A proline gives this site its character. It sits in a loop of the target, and its closed, compact ring offers a binder a greasy surface but no charge and no side-chain hydrogen bond. The target is a glyoxalase/fosfomycin resistance/dioxygenase domain-containing protein, and the binder is a minibinder of 94 residues. Every structure and every binding effect described here is computed; none has been measured in a laboratory.

Target: MQLNHYLNFQGQAEQAFNFYKSVFGGEFGMLSRYGDMPAPEGVTLSEADKNLVLHVSLPINEYTVLMASDTNDQFCAPNSVFTQGNNHYISINLEKDEQEKAKQLFDALSVNGQIEMPLEKTFWGALYGAFTDQFGIKWMVNCQLDT

Starting binder: SNIDENTPEGKKKLKEIKKLIRKTGRFLFKEFRKALRKGDKERMGELYREYMPAYIYHVEEMVKIMNLKRAKKVFSEVAEEVQKEVKEEDEAAQ

Computed backbone of the complex, before any changes:
């Protein structure tokens, strides 16, 4: 069994995942748009909706795949609202020999975002920081410093 | 891994993925047609946000045994066949 992050965006999924690819490296496993696949009968998509991301994946390593889709608000009721949450973080955990990578990832992912906790040594012996990135995704970076 | 569509393992896996696409697709397309007849926009939104991404995820399983472009094509062909079959069954059941 494997747990993966499945993110949701309101039209920015491709932009966000191009950004994550530039930081983490690698290639998309898949990028499909609403317009790439057959629409169900009777469904008419606007040109803007056709370009929304239906599914994107970015393998980070052999254990972790980031995935996302865009919301399609064409079918939502007026009172159905996309809401950015504050109760979920993606934690990047790094080994003691990866302190430079921890700094590089923190600095790169937090560009044009909001730093919540600067990347600093903690009382529990880790290099730790937290931020909301430019797309509203919340991250933690935690790097071991000793044994 | 060295799995590809021309090996016995690849052929078996592709057959299993296609069977899953057909089964899941029949359910999903019947739900879309039902929601359309009722004018149920919230159900339509739910089907797109939560079920369509999971359904199309089978393309990633096919990428493990073929390239992305071919996997998308195979998926689209199977999905279109199933959608047509569901439509014909509904119309015949009047």
């Amino acid at each position: 069994m494997q747990l993966n992050h499945y993110l949701n965006f309101q039209g920015q999924a491709e932009q966000a995942f191009n950004f994550y690819k530039s930081v983490f490296g690698g290639e998309f496993g898949m990028l499909s748009r609403y317009g790439d696949m057959p629409a169900p009968e009777g469904v008419t998509l606007s040109e803007a909706d056709k370009n929304l991301v239906l599914h994107v994946s970015l393998p980070i390593n052999e254990y972790t795949v980031l995935m996302a889709s865009d919301t399609n608000d064409q079918f939502c009721a007026p009172n159905s609202v996309f809401t950015q949450g504050n109760n979920h973080y993606i934690s990047i955990n790094l080994e003691k020999d990866e302190q430079e990578k921890a700094k590089q990832l923190f600095d790169a992912l937090s560009v044009n975002g909001q730093i919540e906790m600067p990347l600093e040594k903690t009382f529990w012996g880790a290099l730790y920081g937290a931020f909301t990135d430019q797309f509203g995704i919340k991250w933690m970076v935690n790097c071991q410093l000793d044994t | 891994s060295n799995i590809d569509e021309n090996t016995p393992e690849g052929k078996k896996k592709l057959k299993e993925i296609k069977k899953l696409i057909r089964k899941t697709g029949r359910f999903l397309f019947k739900e879309f047609r039902k929601a359309l007849r009722k004018g149920d926009k919230e159900r339509m939104g739910e089907l797109y946000r939560e079920y369509m991404p999971a359904y199309i995820y089978h393309v990633e399983e096919m990428v493990k045994i073929m390239n992305l472009k071919r996997a998308k094509k195979v998926f689209s062909e199977v999905a279109e066949e199933v959608q047509k079959e569901v439509k014909e069954e509904d119309e015949a059941a009047q």

The proline is the target's P40. In the starting model, the binder's F29 and F32 rest on it from helix 1, and Q83 reaches it from helix 3. Around it the target is mixed: greasy side chains (M30, M37, L54, F75), the aromatic Y34, the acids D36 and E41, and polar groups at S32, H55 and S57. The binder covers this surface with three helices, with helix 2 supplying much of the contact.

Each round makes one mutation in the reference, the best design so far. The mutant becomes the new reference only if its predicted binding is stronger.

## Round 1: Y48E

Y48 sits in helix 2 of the binder. Replacing it with glutamate is predicted to be severely damaging, and the reference stays as it was. In the reference, the tyrosine lies against the target's Y34, V43 and F75, a largely greasy and aromatic patch. The model gives no reliable placement for the mutant, so its new contacts cannot be read. A likely reason is that glutamate brings a negative charge where an aromatic ring had been covering nonpolar surface.

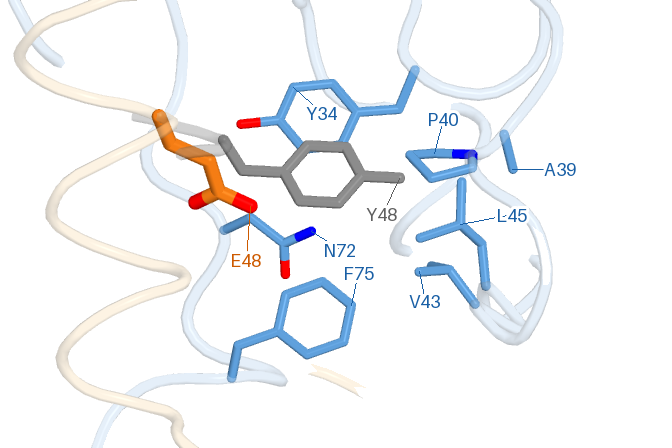
Close-up of Y48E, with the old side chain in gray, the new one in orange and target residues, including Y34, V43 and F75, in blue. Here and below, any dashes link polar atoms that lie close in one sampled model; only those that persist from model to model count as bonds in the text.

## Round 2: M44Q

Predicted binding is weaker when M44, also in helix 2, becomes glutamine, so the mutation is not kept. The methionine touches the target's F75, one greasy side chain against another. How the glutamine sits is uncertain in the model. Its polar amide is probably a poorer partner for the phenylalanine ring than the methionine it replaces.

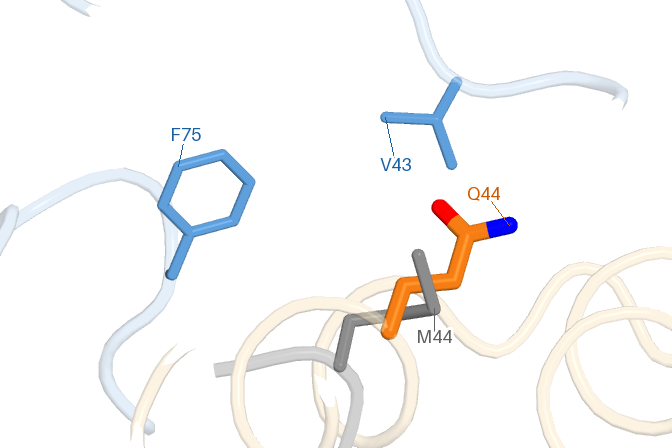
Close-up of M44Q near the target's V43 and F75.

## Round 3: Q83L

Q83 is in helix 3, facing the proline loop. Changing it to leucine is expected to hurt, and the reference is unchanged. The glutamine side chain hydrogen-bonds to the backbone of the target's A39 and E41 while also resting on P40. Leucine is similar in size and could still offer greasy contact, but it cannot form those hydrogen bonds, which may explain the loss. The mutant's own pose is too uncertain to check this.

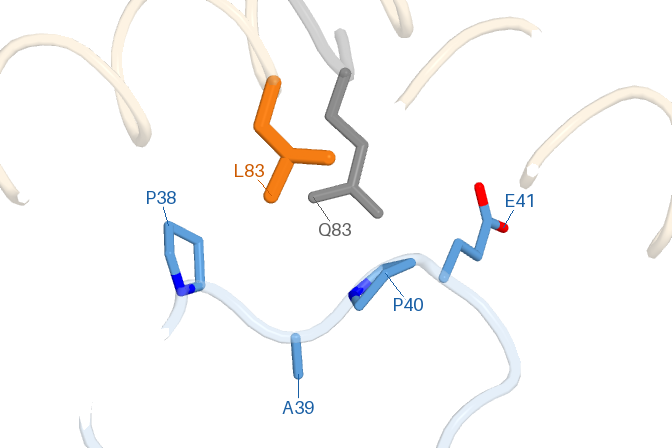
Close-up of Q83L beside the target's P38, A39, P40 and E41.

## Round 4: M52F

At position 52 in helix 2, phenylalanine takes the place of methionine. Predicted binding is weaker, and M52 is retained. The methionine packs against the target's L54. Phenylalanine is also greasy, so lost hydrophobicity is not an obvious explanation; its bulkier, stiffer ring may simply fit less well. Without a dependable model of the mutant, that remains a guess.

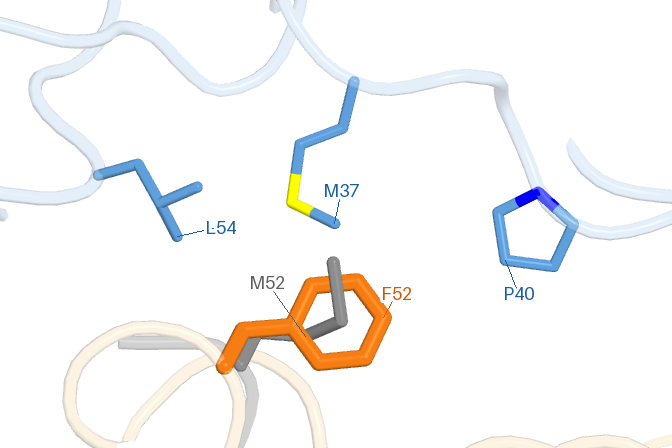
Close-up of M52F, with the target's M37, P40 and L54.

## Round 5: E60H

E60, further along helix 2, becomes histidine. The mutation is predicted to be damaging, and it is dropped. In the reference, the glutamate hydrogen-bonds to the target's H55 and S57 and packs on M30 and H55. Histidine can hydrogen-bond too, but it gives up the negative charge, which may suit this polar corner better. The new side chain's position is not clear enough to show which contacts survive.

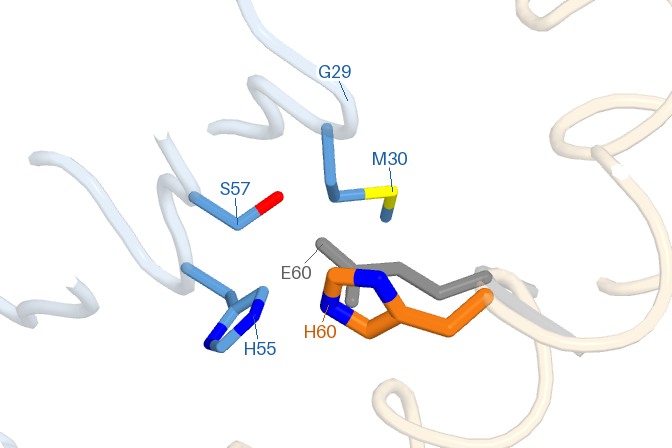
Close-up of E60H near the target's G29, M30, H55 and S57.

## Round 6: M52K

Position 52 changes again, this time from methionine to lysine. Predicted binding is much stronger, and M52K is carried forward into the reference. The methionine touched only L54; the lysine packs on the target's Y34, M37 and L54 and hydrogen-bonds to Y34. Lysine combines a long greasy chain with a polar, charged end, so it can plausibly serve both the nonpolar surface and the tyrosine's hydroxyl.

The whole pose also shifts. L36 gains contact with E41, M44 with G42 and Y48 with M37, while P53, I56 and Y57 each lose a contact. The benefit may therefore not belong to the new side chain's contacts alone.

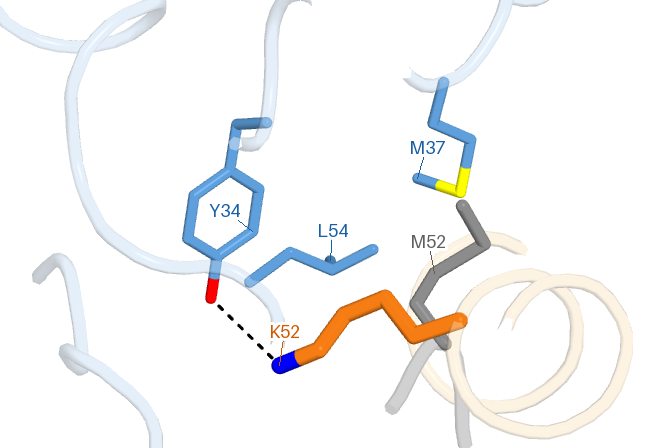
Close-up of M52K with the target's Y34, M37 and L54.

## Round 7: P53K

The next residue in helix 2, P53, has no steady contact with the target in the new reference. Mutating it to lysine is predicted to be advantageous, and P53K joins M52K in the reference. The lysine makes no steady contact either, so its own contacts don't explain the gain. Proline generally fits poorly inside a helix, so the change may act through the binder's own structure.

Elsewhere, Y48 reaches P40, Y55 reaches S32 and S76 reaches P38. In exchange, R49 loses a hydrogen bond to the backbone of C76, and A79 loses its contact with P38.

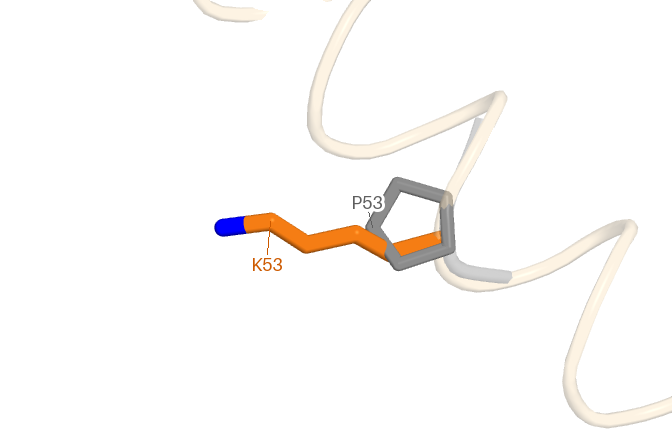
Close-up of P53K, where no target residue is near enough to be drawn.

## Round 8: K72W

K72, in helix 3, is replaced by tryptophan. This is expected to hurt, so the lysine stays. It forms a salt bridge with the target's D36, hydrogen-bonds to the backbone of L31 and packs on S32 and D36. Tryptophan keeps the packing and gains a hydrogen bond to S32, but being uncharged it cannot pair with the acid. Losing that charge pairing is the likeliest cost, although S76, E80 and Q83 also lose contacts in the proline loop.

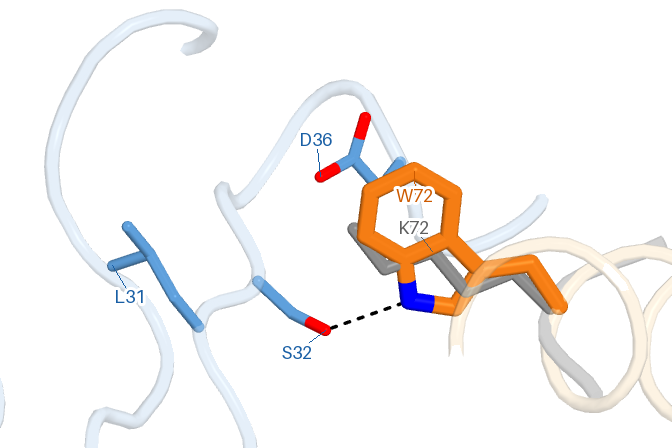
Close-up of K72W at the target's L31, S32 and D36.

## Round 9: V63Q

V63 lies late in helix 2, only grazing the target's G29. With glutamine there, predicted binding is about the same, and the reference keeps its valine. The new side chain does hydrogen-bond to the backbone of G29. One added polar contact at this spot seems to bring no clear advantage, perhaps because it is offset by the cost of drawing a polar group away from water.

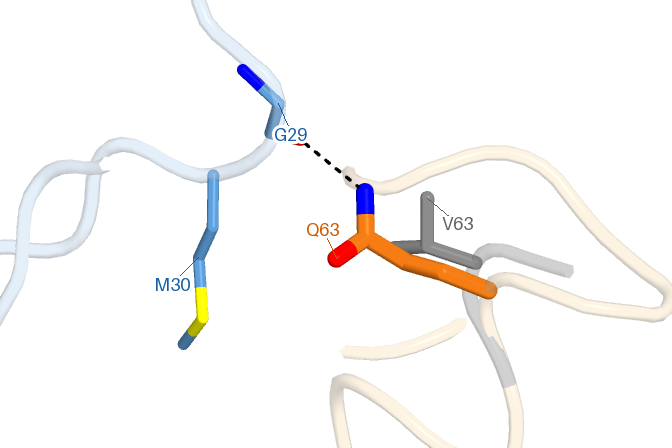
Close-up of V63Q near the target's G29 and M30.

## Round 10: E80K

E80 in helix 3 becomes lysine, a full reversal of charge. The mutation is predicted to be tolerated, without a gain that would change the reference. Both side chains pack on the target's P38. Since proline carries no charge, either sign may be acceptable beside it. E60 loses its contact with M30, with no visible penalty overall.

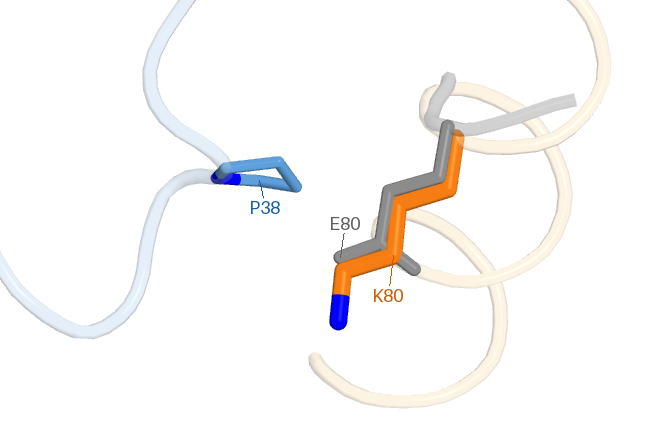
Close-up of E80K against the target's P38.

## Round 11: N67S

N67 sits in the loop between helices 2 and 3, and neither it nor the serine that replaces it holds a steady contact with the target. Predicted binding hardly changes, and the asparagine is kept. With both residues small, polar and away from the interface, a neutral result is unsurprising.

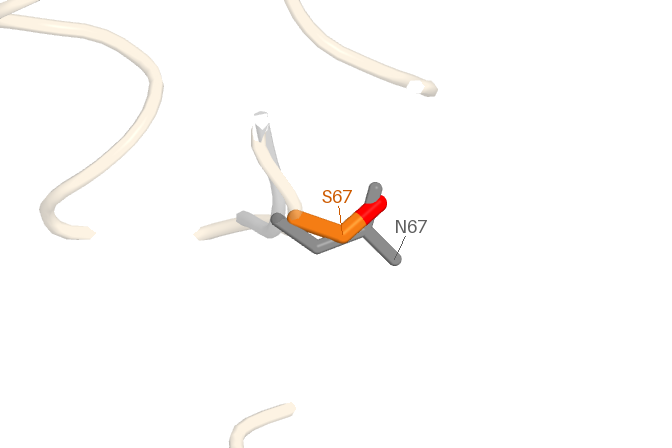
Close-up of N67S, with no target residue close enough to be drawn.

## Round 12: K52M

This mutation puts methionine back at position 52, now with P53K present. Predicted binding is weaker, and K52 remains. In the reference, the lysine hydrogen-bonds to the target's Y34 and S69 and packs on Y34 and L54. Methionine keeps the packing and adds M37, yet has no way to replace the hydrogen bonds. The comparison suggests that the polar end of the lysine matters here, beyond its greasy chain.

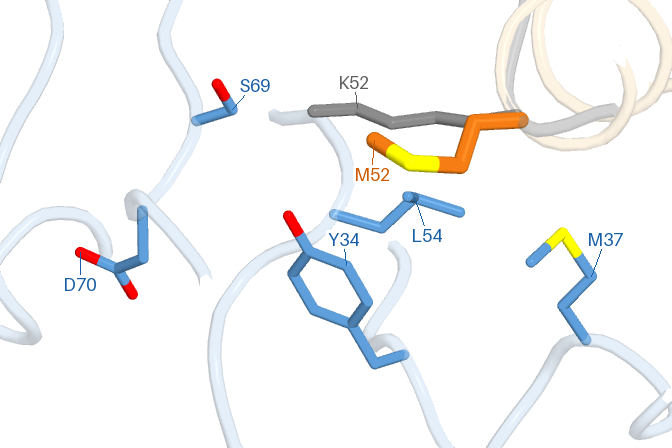
Close-up of K52M with the target's Y34, M37, L54, S69 and D70.

## Round 13: L68M

L68, at the start of helix 3, becomes methionine and is predicted to be tolerated; the reference does not change. Leucine and methionine both pack on the target's M30 and L31. They are similar in size and both nonpolar, so this strand probably accepts either. R49 also regains its hydrogen bond to the backbone of C76, without a clear benefit.

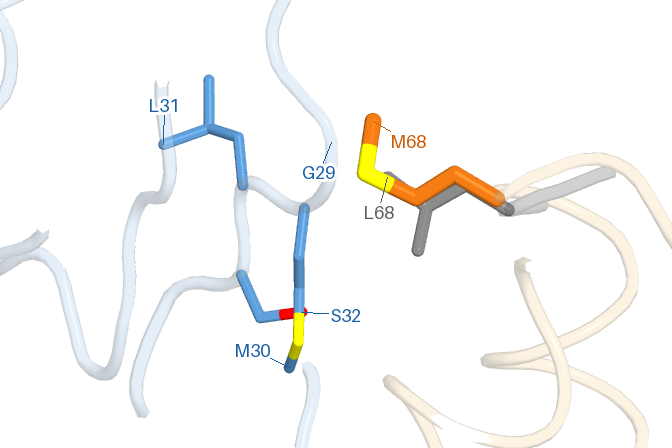
Close-up of L68M over the target's G29, M30, L31 and S32.

## Round 14: G45R

In helix 2, G45 barely meets the target's F75. Arginine at this position leaves predicted binding much as it was, so the glycine stays. The longer side chain packs on Q74, and R49 and E60 pick up contacts nearby. More contact does not translate into a predicted gain, and the contacts alone don't say why.

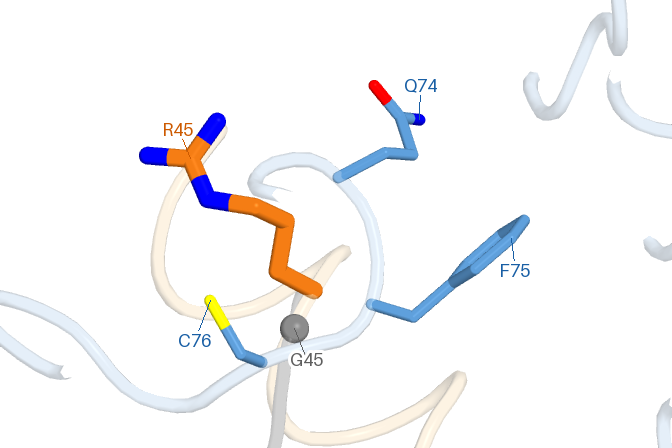
Close-up of G45R by the target's Q74, F75 and C76.

## Round 15: F32I

F32 is one of the two phenylalanines resting on P40 from helix 1. Isoleucine in its place is expected to make little difference, and the reference keeps F32. The isoleucine still packs on P40, which suggests that a greasy side chain is enough here and an aromatic ring is not essential. Q83 loses its hydrogen bond to the backbone of A39, again without a visible cost.

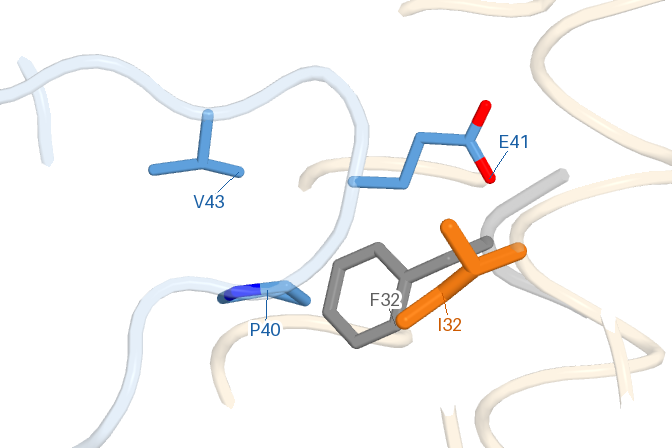
Close-up of F32I at the target's P40, E41 and V43.

## Round 16: Y55W

Y55 sits mid-helix 2, packed on the target's M30, S32, M37 and L54. Tryptophan is predicted to be damaging, and the tyrosine is retained. The larger side chain keeps all four contacts and adds D36, so its own contacts do not account for the loss. Its extra bulk may disturb the surroundings: L68 lets go of L31, and S76 of P38.

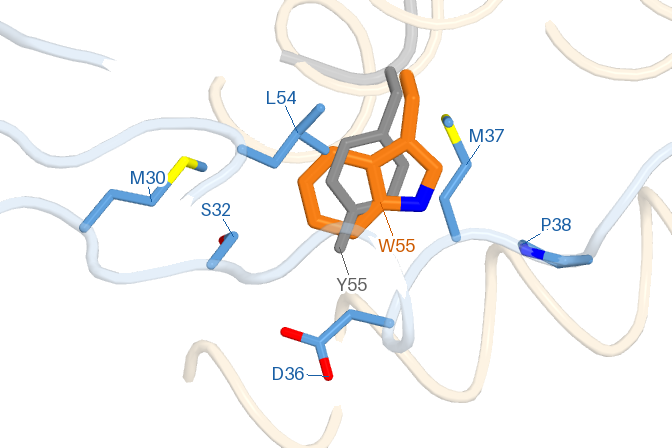
Close-up of Y55W among the target's M30, S32, D36, M37, P38 and L54.

## Round 17: V59W

V59, one turn further along helix 2, also becomes tryptophan. Predicted binding is weaker, and the valine stays. Both side chains pack on the target's M30. The much larger tryptophan may crowd its neighbors, since E60 loses its packing on M30 and its hydrogen bond to H55, and L68 loses L31.

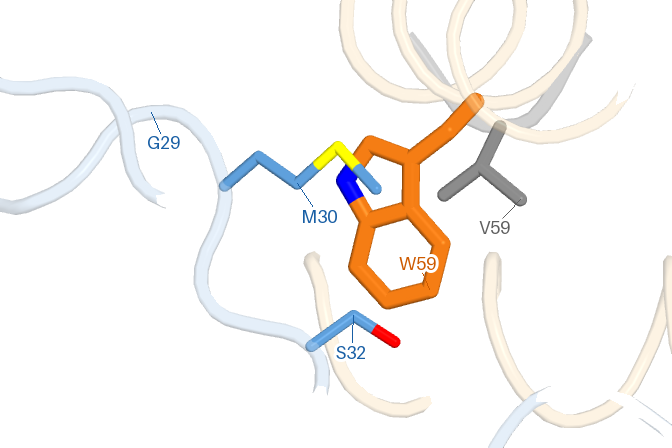
Close-up of V59W near the target's G29, M30 and S32.

## Round 18: E80S

Position 80 is tested again, with serine replacing glutamate. The effect is predicted to be neutral, and E80 remains in the reference. Serine is too short to do more than graze the target's P38, where the glutamate packed. This contact therefore seems to contribute little.

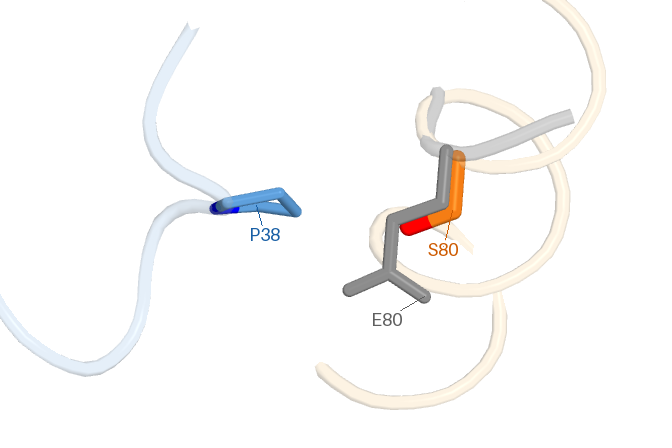
Close-up of E80S beside the target's P38.

## The best design and what the target favors

The best design carries two mutations, M52K and P53K, and its predicted binding is much stronger than that of the starting binder.

Best design: SNIDENTPEGKKKLKEIKKLIRKTGRFLFKEFRKALRKGDKERMGELYREYKKAYIYHVEEMVKIMNLKRAKKVFSEVAEEVQKEVKEEDEAAQ

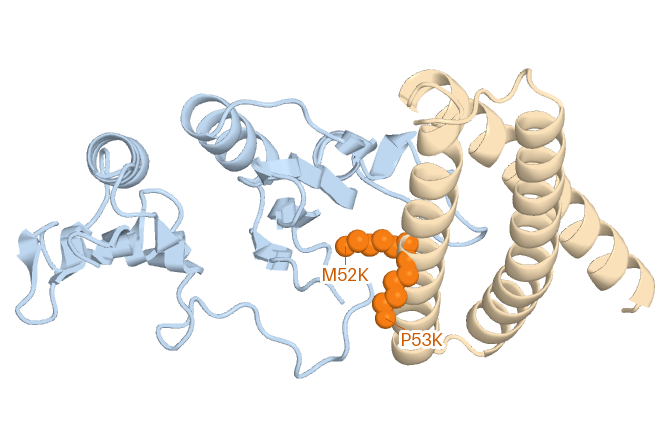
The whole complex of the best design, with the target in pale blue, the binder in pale orange and the side chains that differ from the start as orange spheres.

The predictions favor a binder that covers the target's greasy surface while answering its polar groups. Position 52 shows this best: lysine is preferred over methionine in two backgrounds, and phenylalanine also fares worse than methionine in the starting design. A long side chain with a polar end suits the neighborhood of Y34, L54 and S69. Lysine also beats proline at position 53, but without touching the target, so that lesson concerns the helix more than the interface.

Other polar positions look specific. K72 meets D36 with the opposite charge, E60 serves H55, and Q83 hydrogen-bonds to the backbone of the proline loop; tryptophan, histidine and leucine, respectively, are poor substitutes. One of Q83's bonds can disappear without a predicted penalty, so the case there rests on the side chain as a whole.

Among the greasy contacts, Y48 should not become glutamate, nor M44 glutamine. Y55 and V59 are better left at their present size than enlarged to tryptophan. Positions 32 and 68 are more forgiving, accepting another nonpolar side chain.

Positions 45, 63, 67 and 80 tolerate the changes tried, and offer little leverage so far. Extra contacts at 45 and 63 bring no predicted gain, a reminder that counting contacts is not enough. What to avoid is a negative charge on the patch around Y34, V43 and F75, the loss of matched polar partners, and added bulk where the helix already fits closely.